# Nanobody design against a Bacteroidales ribosomal subunit interface protein

Target sequence: MEIRLKALKFDASEKLAAFVEKKVARLAKFFDGVAQEAEVSLEDCKEGKKAKIQIGIPGDTLIIERVADTFENAVTACVDAMKEKMTRAKERKYDK

Starting nanobody, numbered sequentially along the chain: QVQLVETGGGLVQPGGSLRLSCTASGFDFDGYFDNWVRQAPGKGLEWLSRILQLVPFTKYADSVKGRFTISRDNAKNTLYLQMNSLQPDDTAVYFCARSKLDLESGSLRFVSWGQGTQVTVSS

Predicted structure:
């Protein structure tokens, strides 16, 4: 899986970029090779630090967006929600 | 176990350009950096540049900023270093290396090294 990172209106630190890579790479293993690419968008908004993770899979595009007090927390919230979203999709498909 | 192999070294004239390649036999997305490091004759190691494996994040030493460009081709699992405006003091053995960033301390720890490729800049 390839990862695109977009940092809108700011320069991502080395520590933040490595954190994002580590979190999203673990998510890639969770998708068991079905995901072909992921896009992570980070934006410093009035509402807080926004992260969006978009993952393309065959026949679907999974999108999660979260706002938190840090980019690290926003990315973590996106990753956790993405895992849950995929788990529910797997349960429905395997039941039929 | 990751094996790193550098290629593309050689003799080049001052002002010339050269592109180094580093091919890896394994792939791990656990937050490793790919690095270029060089060792000039009789000198210690000098870190030049690093890039993340998946996220397009790069960093350069001041000595090479603007002249050298690090990149990856993930389909080929290959790391590149494009070197422009080469001068005699760029003469060195060039190594690719993998490091891990300790998120608590901020230190890089080098965990794998290639055998190196010789670059000689001479008229």
């Amino acid at each position: 899986m390839e990862i695109r990172l977009k940092a809108l209106k700011f320069d991502a630190s080395e520590k933040l970029a490595a954190f994002v890579e580590k979190k999203v790479a673990r998510l890639a293993k969770f998708f068991d090779g079905v995901a072909q690419e992921a896009e992570v968008s980070l934006e410093d908004c009035k509402e807080g630090k926004k992260a969006k993770i978009q993952i393309g899979i065959p026949g679907d595009t999974l999108i999660i967006e979260r706002v938190a007090d840090t980019f690290e927390n926003a990315v973590t919230a996106c990753v956790d929600a993405m895992k849950e979203k995929m788990t529910r999709a797997k349960e429905r498909k395997y039941d039929k | 176990q990751v094996q790193l192999v550098e290629t593309g070294g050689g003799l080049v004239q001052p002002g010339g350009s050269l592109r180094l390649s580093c091919t890896a036999s394994g792939f791990d997305f656990d937050g490793y950096f790919d690095n270029w490091v060089r060792q000039a004759p009789g000198k210690g190691l000098e870190w030049l540049s690093r890039i993340l494996q998946l996220v397009p994040f790069t960093k350069y030493a001041d000595s090479v900023k603007g002249r050298f460009t690090i990149s990856r081709d993930n389909a080929k699992n290959t790391l590149y270093l494009q070197m422009n405006s080469l001068q005699p003091d760029d003469t060195a053995v060039y190594f690719c290396a993998r490091s891990k960033l300790d998120l608590e301390s901020g230190s890089l720890r080098f965990v794998s090294w290639g055998q190196g490729t010789q670059v000689t800049v001479s008229s």

All structures here are computer models, and the effects on binding are predicted from them rather than measured.

## CDR2 and its neighbours along the target helix

If L52G/L103F/E104I is made, the binder is predicted to bind worse than the starting design, the first incumbent. In that incumbent, binder L52 in CDR2 rests on target helix residues A17, A18 and E21. In CDR3, L103 has a backbone hydrogen bond with target K15, while E104 has no steady partner. The variant cannot be placed reliably, so its contacts are unknown.

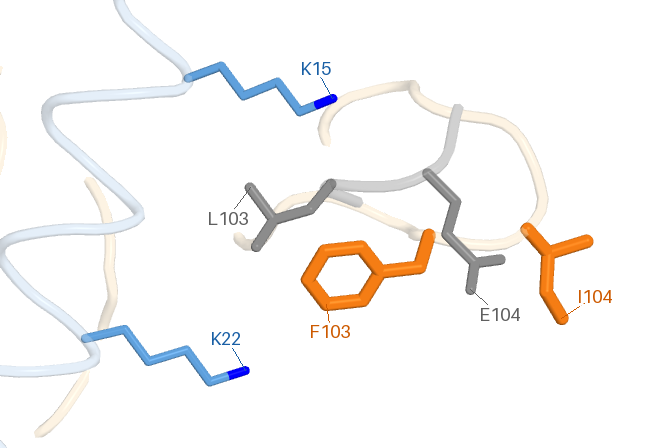
L103F/E104I overlaid on the incumbent's pose near target K15 and K22, with old side chains gray, new ones orange and target residues blue. The close-ups each come from a single predicted structure, whose polar contacts are dashed; the text goes by what most predictions agree on, which may be fewer bonds.

Under L52G/F57L, predicted binding is worse. The incumbent's F57 lies across target S13, E14 and A17, where a loop enters the helix. Both changes remove nonpolar bulk, which may be why no convincing complex emerges.

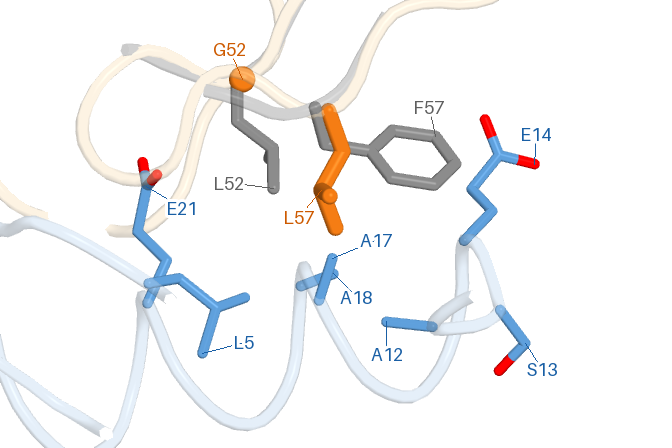
L52G/F57L on the incumbent's pose, near target S13, E14, A17, A18 and E21.

The L52V/L101K variant is predicted to bind less avidly than the incumbent. Its placement is uncertain. Valine may be too short to cover the target alanines that leucine reaches, but the design also adds a charge at binder 101, which previously grazed target E14, K15 and A18.

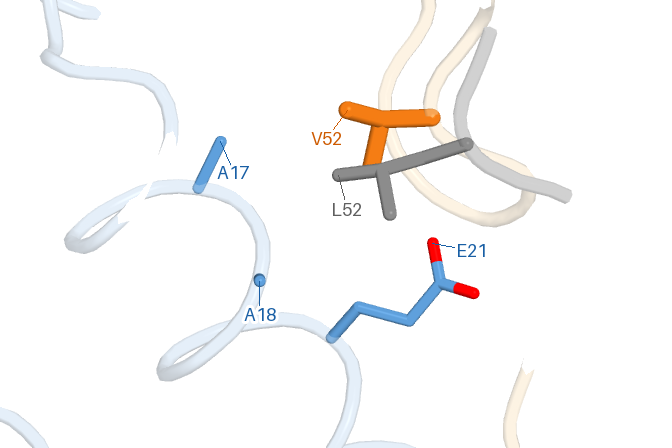
L52V on the incumbent's pose, facing target A17, A18 and E21.

Mutant F29D/F33L/V55A is classified as affinity-reducing in the prediction. In the incumbent, F29 grazes target M1, F33 covers target E14 and A18, and V55 spans target strand residues I3 and L5 and helix residue E21. All three changes shed hydrophobic surface, a plausible cost, and the variant has no dependable pose.

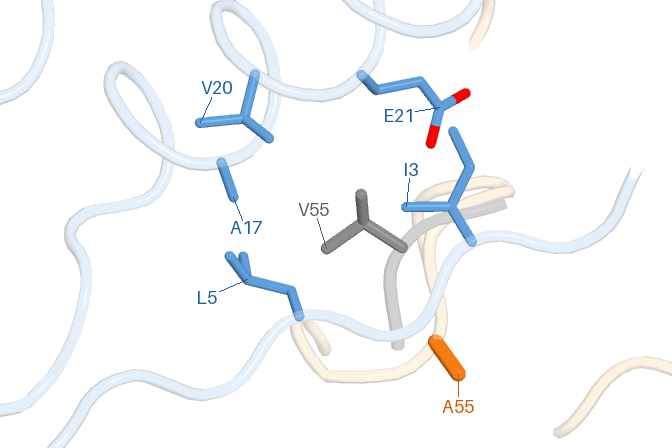
V55A on the incumbent's pose, near target I3, L5, V20 and E21.

If R50K/L52Y is made, the binder is expected to bind worse. Binder R50 forms a salt bridge with target E14. Lysine keeps the charge but has less reach, while tyrosine may crowd the helix where L52 sat. Without a trustworthy complex, both explanations remain guesses.

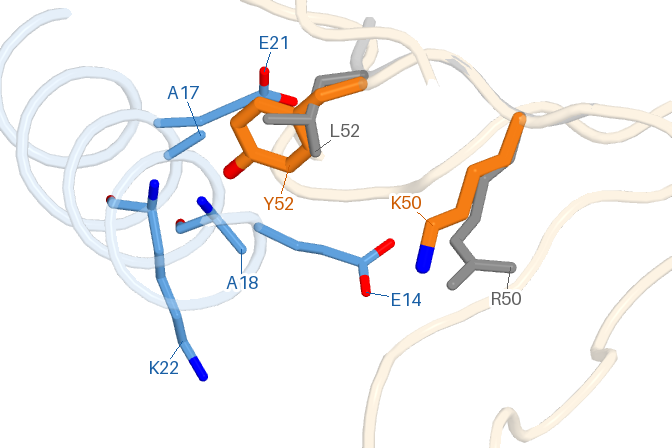
R50K/L52Y on the incumbent's pose, near target E14, A17, A18 and E21.

## Between the target strand and helix

Under F29I/Q53L/V55I, predicted binding is far better, and this design becomes the incumbent. Binder I55 keeps valine's contacts and also reaches target V20, suggesting a fuller fit between strand and helix. Binder 29 trades a glancing touch on target M1 for packing against target A25. L53 retains the backbone hydrogen bond to target E21, which needs no glutamine side chain. No single change can take the credit.

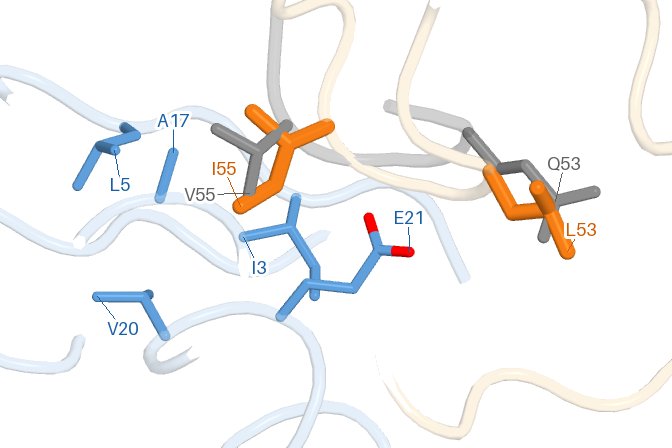
Q53L/V55I beside target I3, L5, A17, V20 and E21.

The F33K/L54Y/F57I variant is expected to bind far less avidly than the incumbent. Binder L54 normally nestles among target I3, E21 and A25, where tyrosine may be too large. The design also removes both aromatic rings beside target E14, and the model finds no reliable placement.

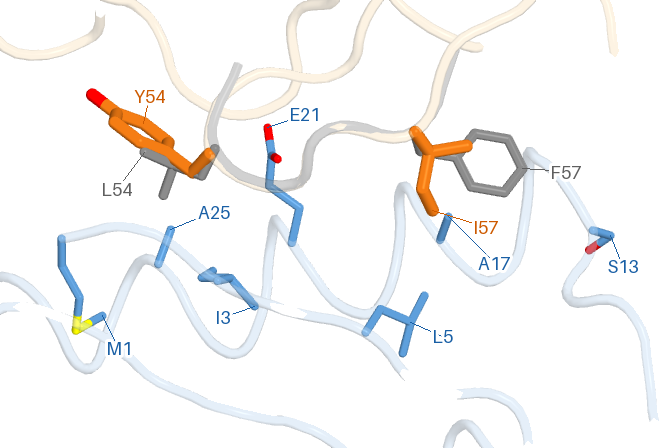
L54Y/F57I on the incumbent's pose, near target I3, S13, A17, E21 and A25.

Mutant I29M/L52N/L54F is predicted to be strongly affinity-reducing. It alters the binder's contact with target A25, puts a polar amide opposite target A17 and A18, and again enlarges position 54. No clear pose results, though a poorer match to this largely nonpolar surface is a reasonable inference.

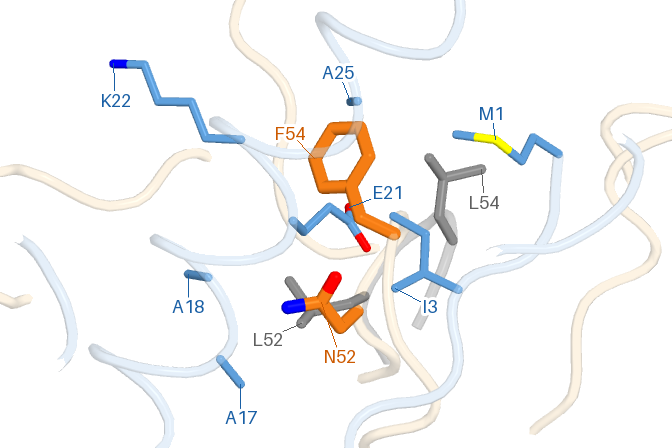
L52N/L54F on the incumbent's pose, near target I3, A17, A18, E21 and A25.

## Around target E14 and K22

If F33Y/R50E/L103F is made, the binder is predicted to bind far worse. R50E puts a negative charge opposite target E14, probably turning attraction into repulsion. However, binder 33 also gains a hydroxyl, and L103, which lay against target K15 and F19, becomes aromatic. The variant's geometry is unresolved.

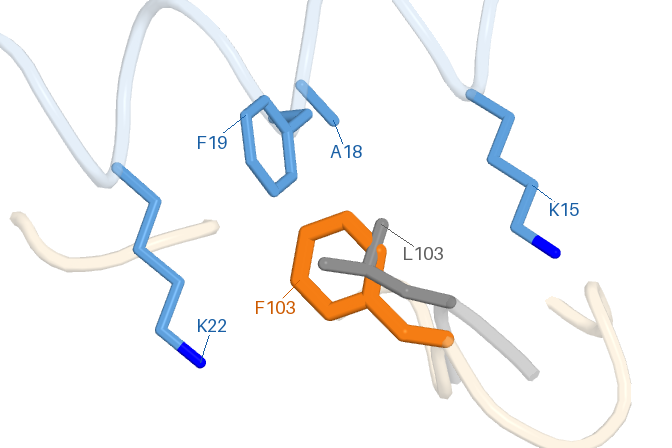
L103F beside target K15, A18, F19 and K22.

Under D30E/K59E, modelled binding is far worse. The incumbent's D30 forms a salt bridge with target K22, and its K59 lies against target E14. D30E lengthens a side chain while keeping its charge, whereas K59E brings like charges together. Repulsion seems the likelier problem, but there is no credible complex to check.

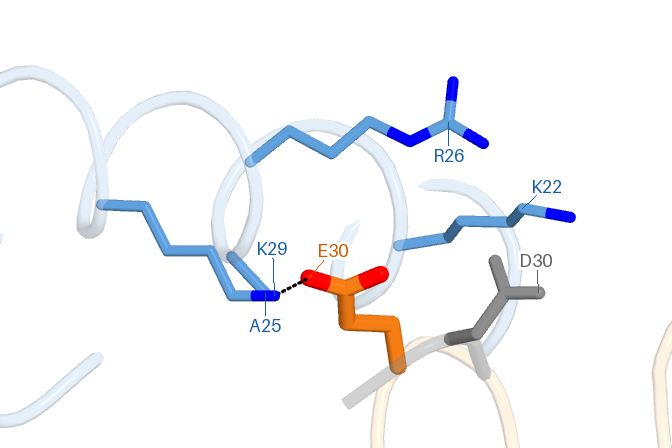
D30E beside target K22, A25, R26 and K29.

## The CDR1 and CDR3 flanks

The I29F/L108F variant is predicted to bind more avidly than the incumbent, and replaces it. The restored binder F29 now meets target E21 as well as A25. In CDR3, F108 reaches target E14, where leucine had no steady contact. Binder L101 also settles against target E14, while F33 loses target A18. The larger rings may extend the buried surface on both flanks.

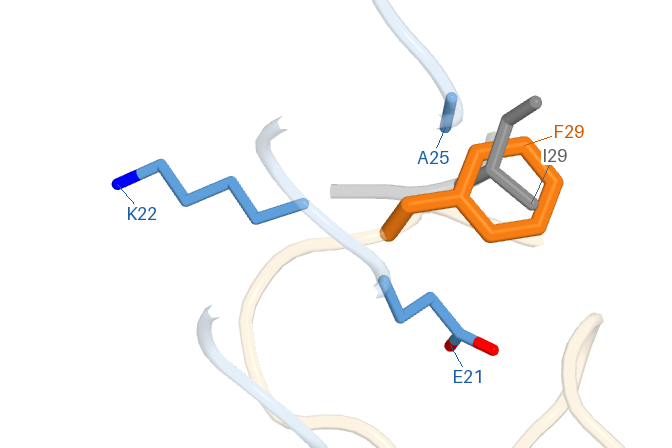
I29F beside target E21, K22 and A25.

Mutant D30A/E104D is computed to be roughly affinity-neutral, so the incumbent stays. Binder A30 gives up the salt bridge to target K22 and touches target E21, while position 104 still only grazes target K15. Binder F29 loses its packing, G31 gains a backbone hydrogen bond to target E21 as L53 loses one, and F33 regains target A18. These shifts may offset one another.

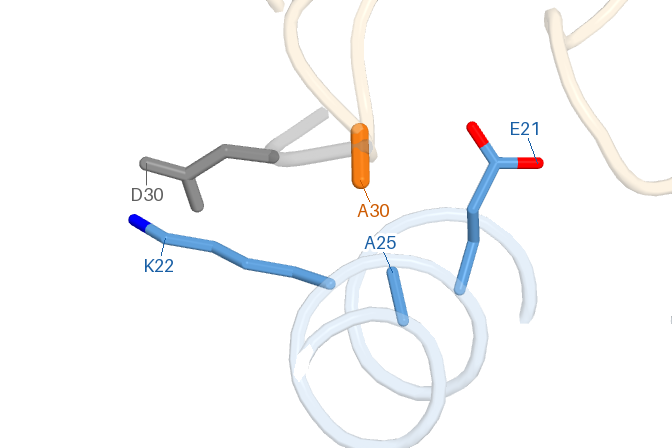
D30A near target E21, K22 and A25, with the old binder overlaid on the new pose.

If G31R/L54V/L103R is made, the binder is expected to bind far worse. The shorter V54 no longer reaches target A25. R103 loses leucine's packing and backbone hydrogen bond at target K15, and R31 only skims target A18 and K22. Both arginines sit near target lysines, which may repel them. Binder F29's packing and D30's salt bridge also disappear.

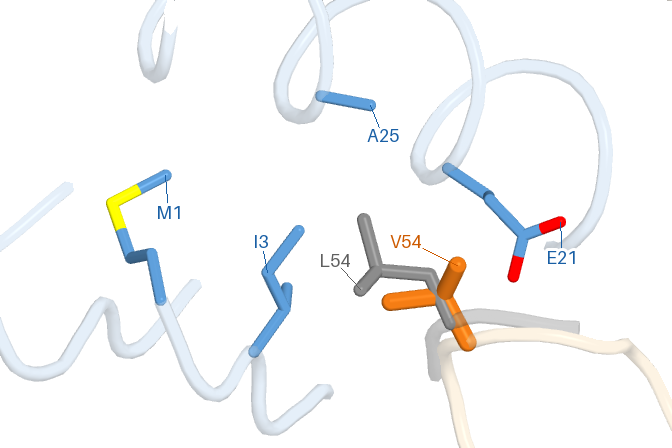
L54V beside target M1, I3, E21 and A25.

Under F29I/F57L/L103F, predicted binding is essentially unaffected, and the changes are not kept. Binder I29 retains target E21 and A25. L57 keeps target E14 but loses A12, S13 and A17, whereas F103 spreads across target A18, F19 and K22. That gain may balance the losses, which include contacts from binder L53, L54 and L101. F57L and L103F are thus tolerated here, which casts suspicion on their earlier companions, L52G and R50E, although the background differs.

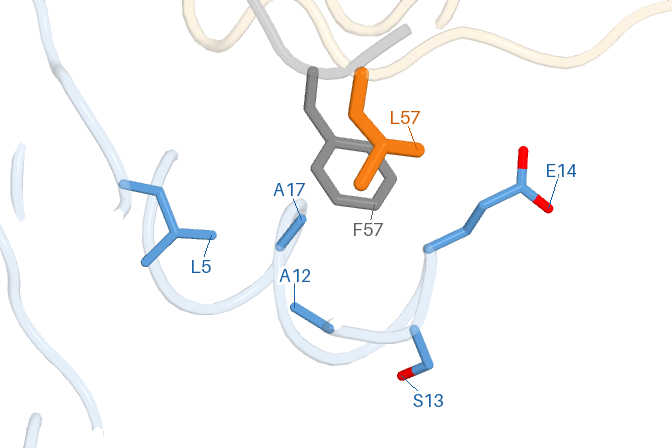
F57L beside target A12, S13, E14 and A17.

## The target loop and adjoining helix

The K59R/L101I/E104D variant is expected to bind more avidly, and becomes the incumbent. Binder R59 stays against target E14 and adds a hydrogen bond to the backbone of target A12, plausibly through arginine's longer reach. I101 keeps target K15 but leaves E14, and D104 takes over the backbone hydrogen bond with target K15 from L103, which shifts toward target F19. Binder F33 regains target A18 as F57 loses target S13. The benefit cannot be assigned to any one change.

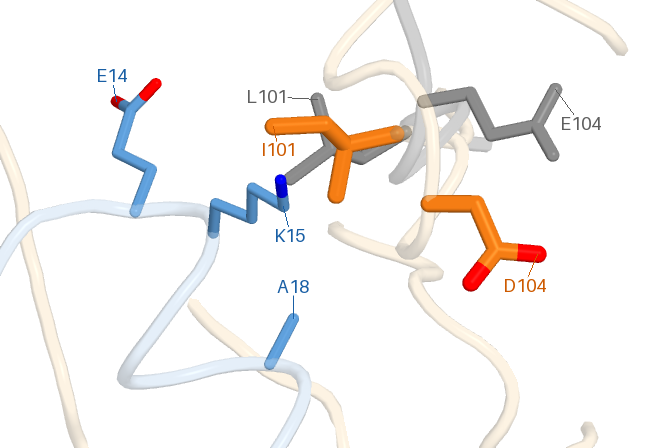
L101I/E104D beside target E14, K15 and A18.

For mutant R50Y/R59L, the predicted classification is strongly affinity-reducing. Tyrosine cannot replace the salt bridge to target E14, and leucine's side chain cannot donate a hydrogen bond to target A12. The model yields no settled complex, consistent with a need for positive charge here.

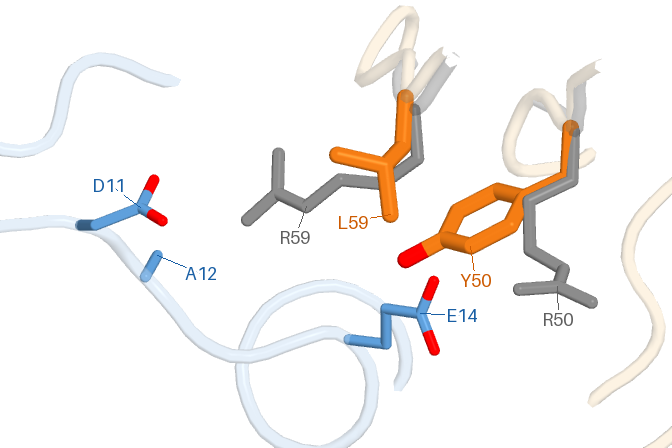
R50Y/R59L on the incumbent's pose, near target D11, A12 and E14.

If G31V/P56L/G106E is made, the binder is predicted to bind far worse. Binder V31 gains packing against target A18, E21 and K22, E106 meets target K15, and L103 recovers its backbone hydrogen bond there. Position 56 still only grazes target I3. Binder F29's packing and D30's salt bridge vanish, but D30A/E104D tolerated those losses, so contacts alone do not explain the drop. Replacing two glycines and a proline may disturb the loops' preferred shapes.

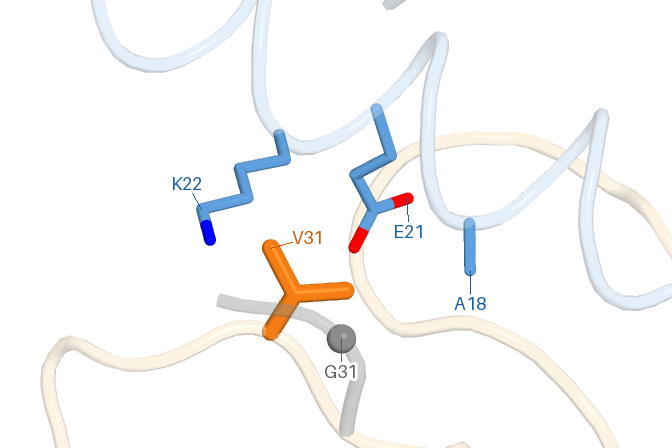
G31V near target A18, E21 and K22, with the old binder overlaid on the new pose.

## The whole interface

The best design carries Q53L/V55I/K59R/L101I/E104D/L108F. It has a confidently modelled interface and is predicted to bind far better than the start.

Its sequence: QVQLVETGGGLVQPGGSLRLSCTASGFDFDGYFDNWVRQAPGKGLEWLSRILLLIPFTRYADSVKGRFTISRDNAKNTLYLQMNSLQPDDTAVYFCARSKIDLDSGSFRFVSWGQGTQVTVSS

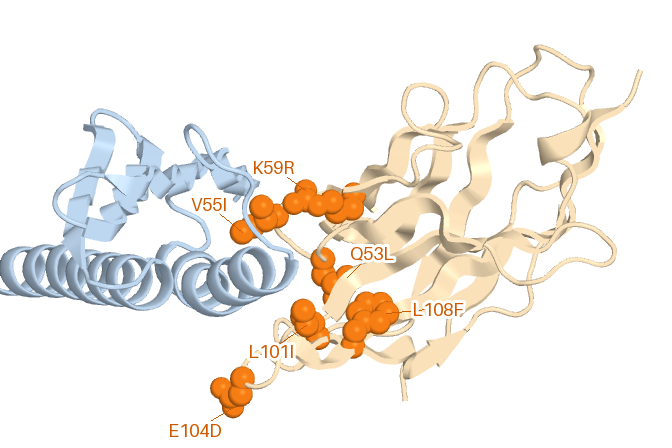
The final complex, with the target pale blue, the binder pale orange and side chains that differ from the start as orange spheres.

The predictions favor an aliphatic CDR2 core: L52 over target A17 and A18, L54 between target I3 and A25, and I55 against target I3, L5 and V20. The backbone of binder 53–55 hydrogen-bonds to target E21. Near target E14, they favor positive R50 and R59, flanked by aromatic F33 and F57.

The edges appear more flexible. Binder 29 and 103 accept aliphatic or aromatic side chains, and D30's salt bridge can be traded for other contacts. I101 and D104 engage target K15, while F108 is not among the final design's steady contacts.

Although the changes were only tested in combination, the predictions argue against removing or reversing the charges at binder 50 and 59, replacing the leucines at 52 and 54, placing arginines beside target K15 and K22, and enlarging binder G31.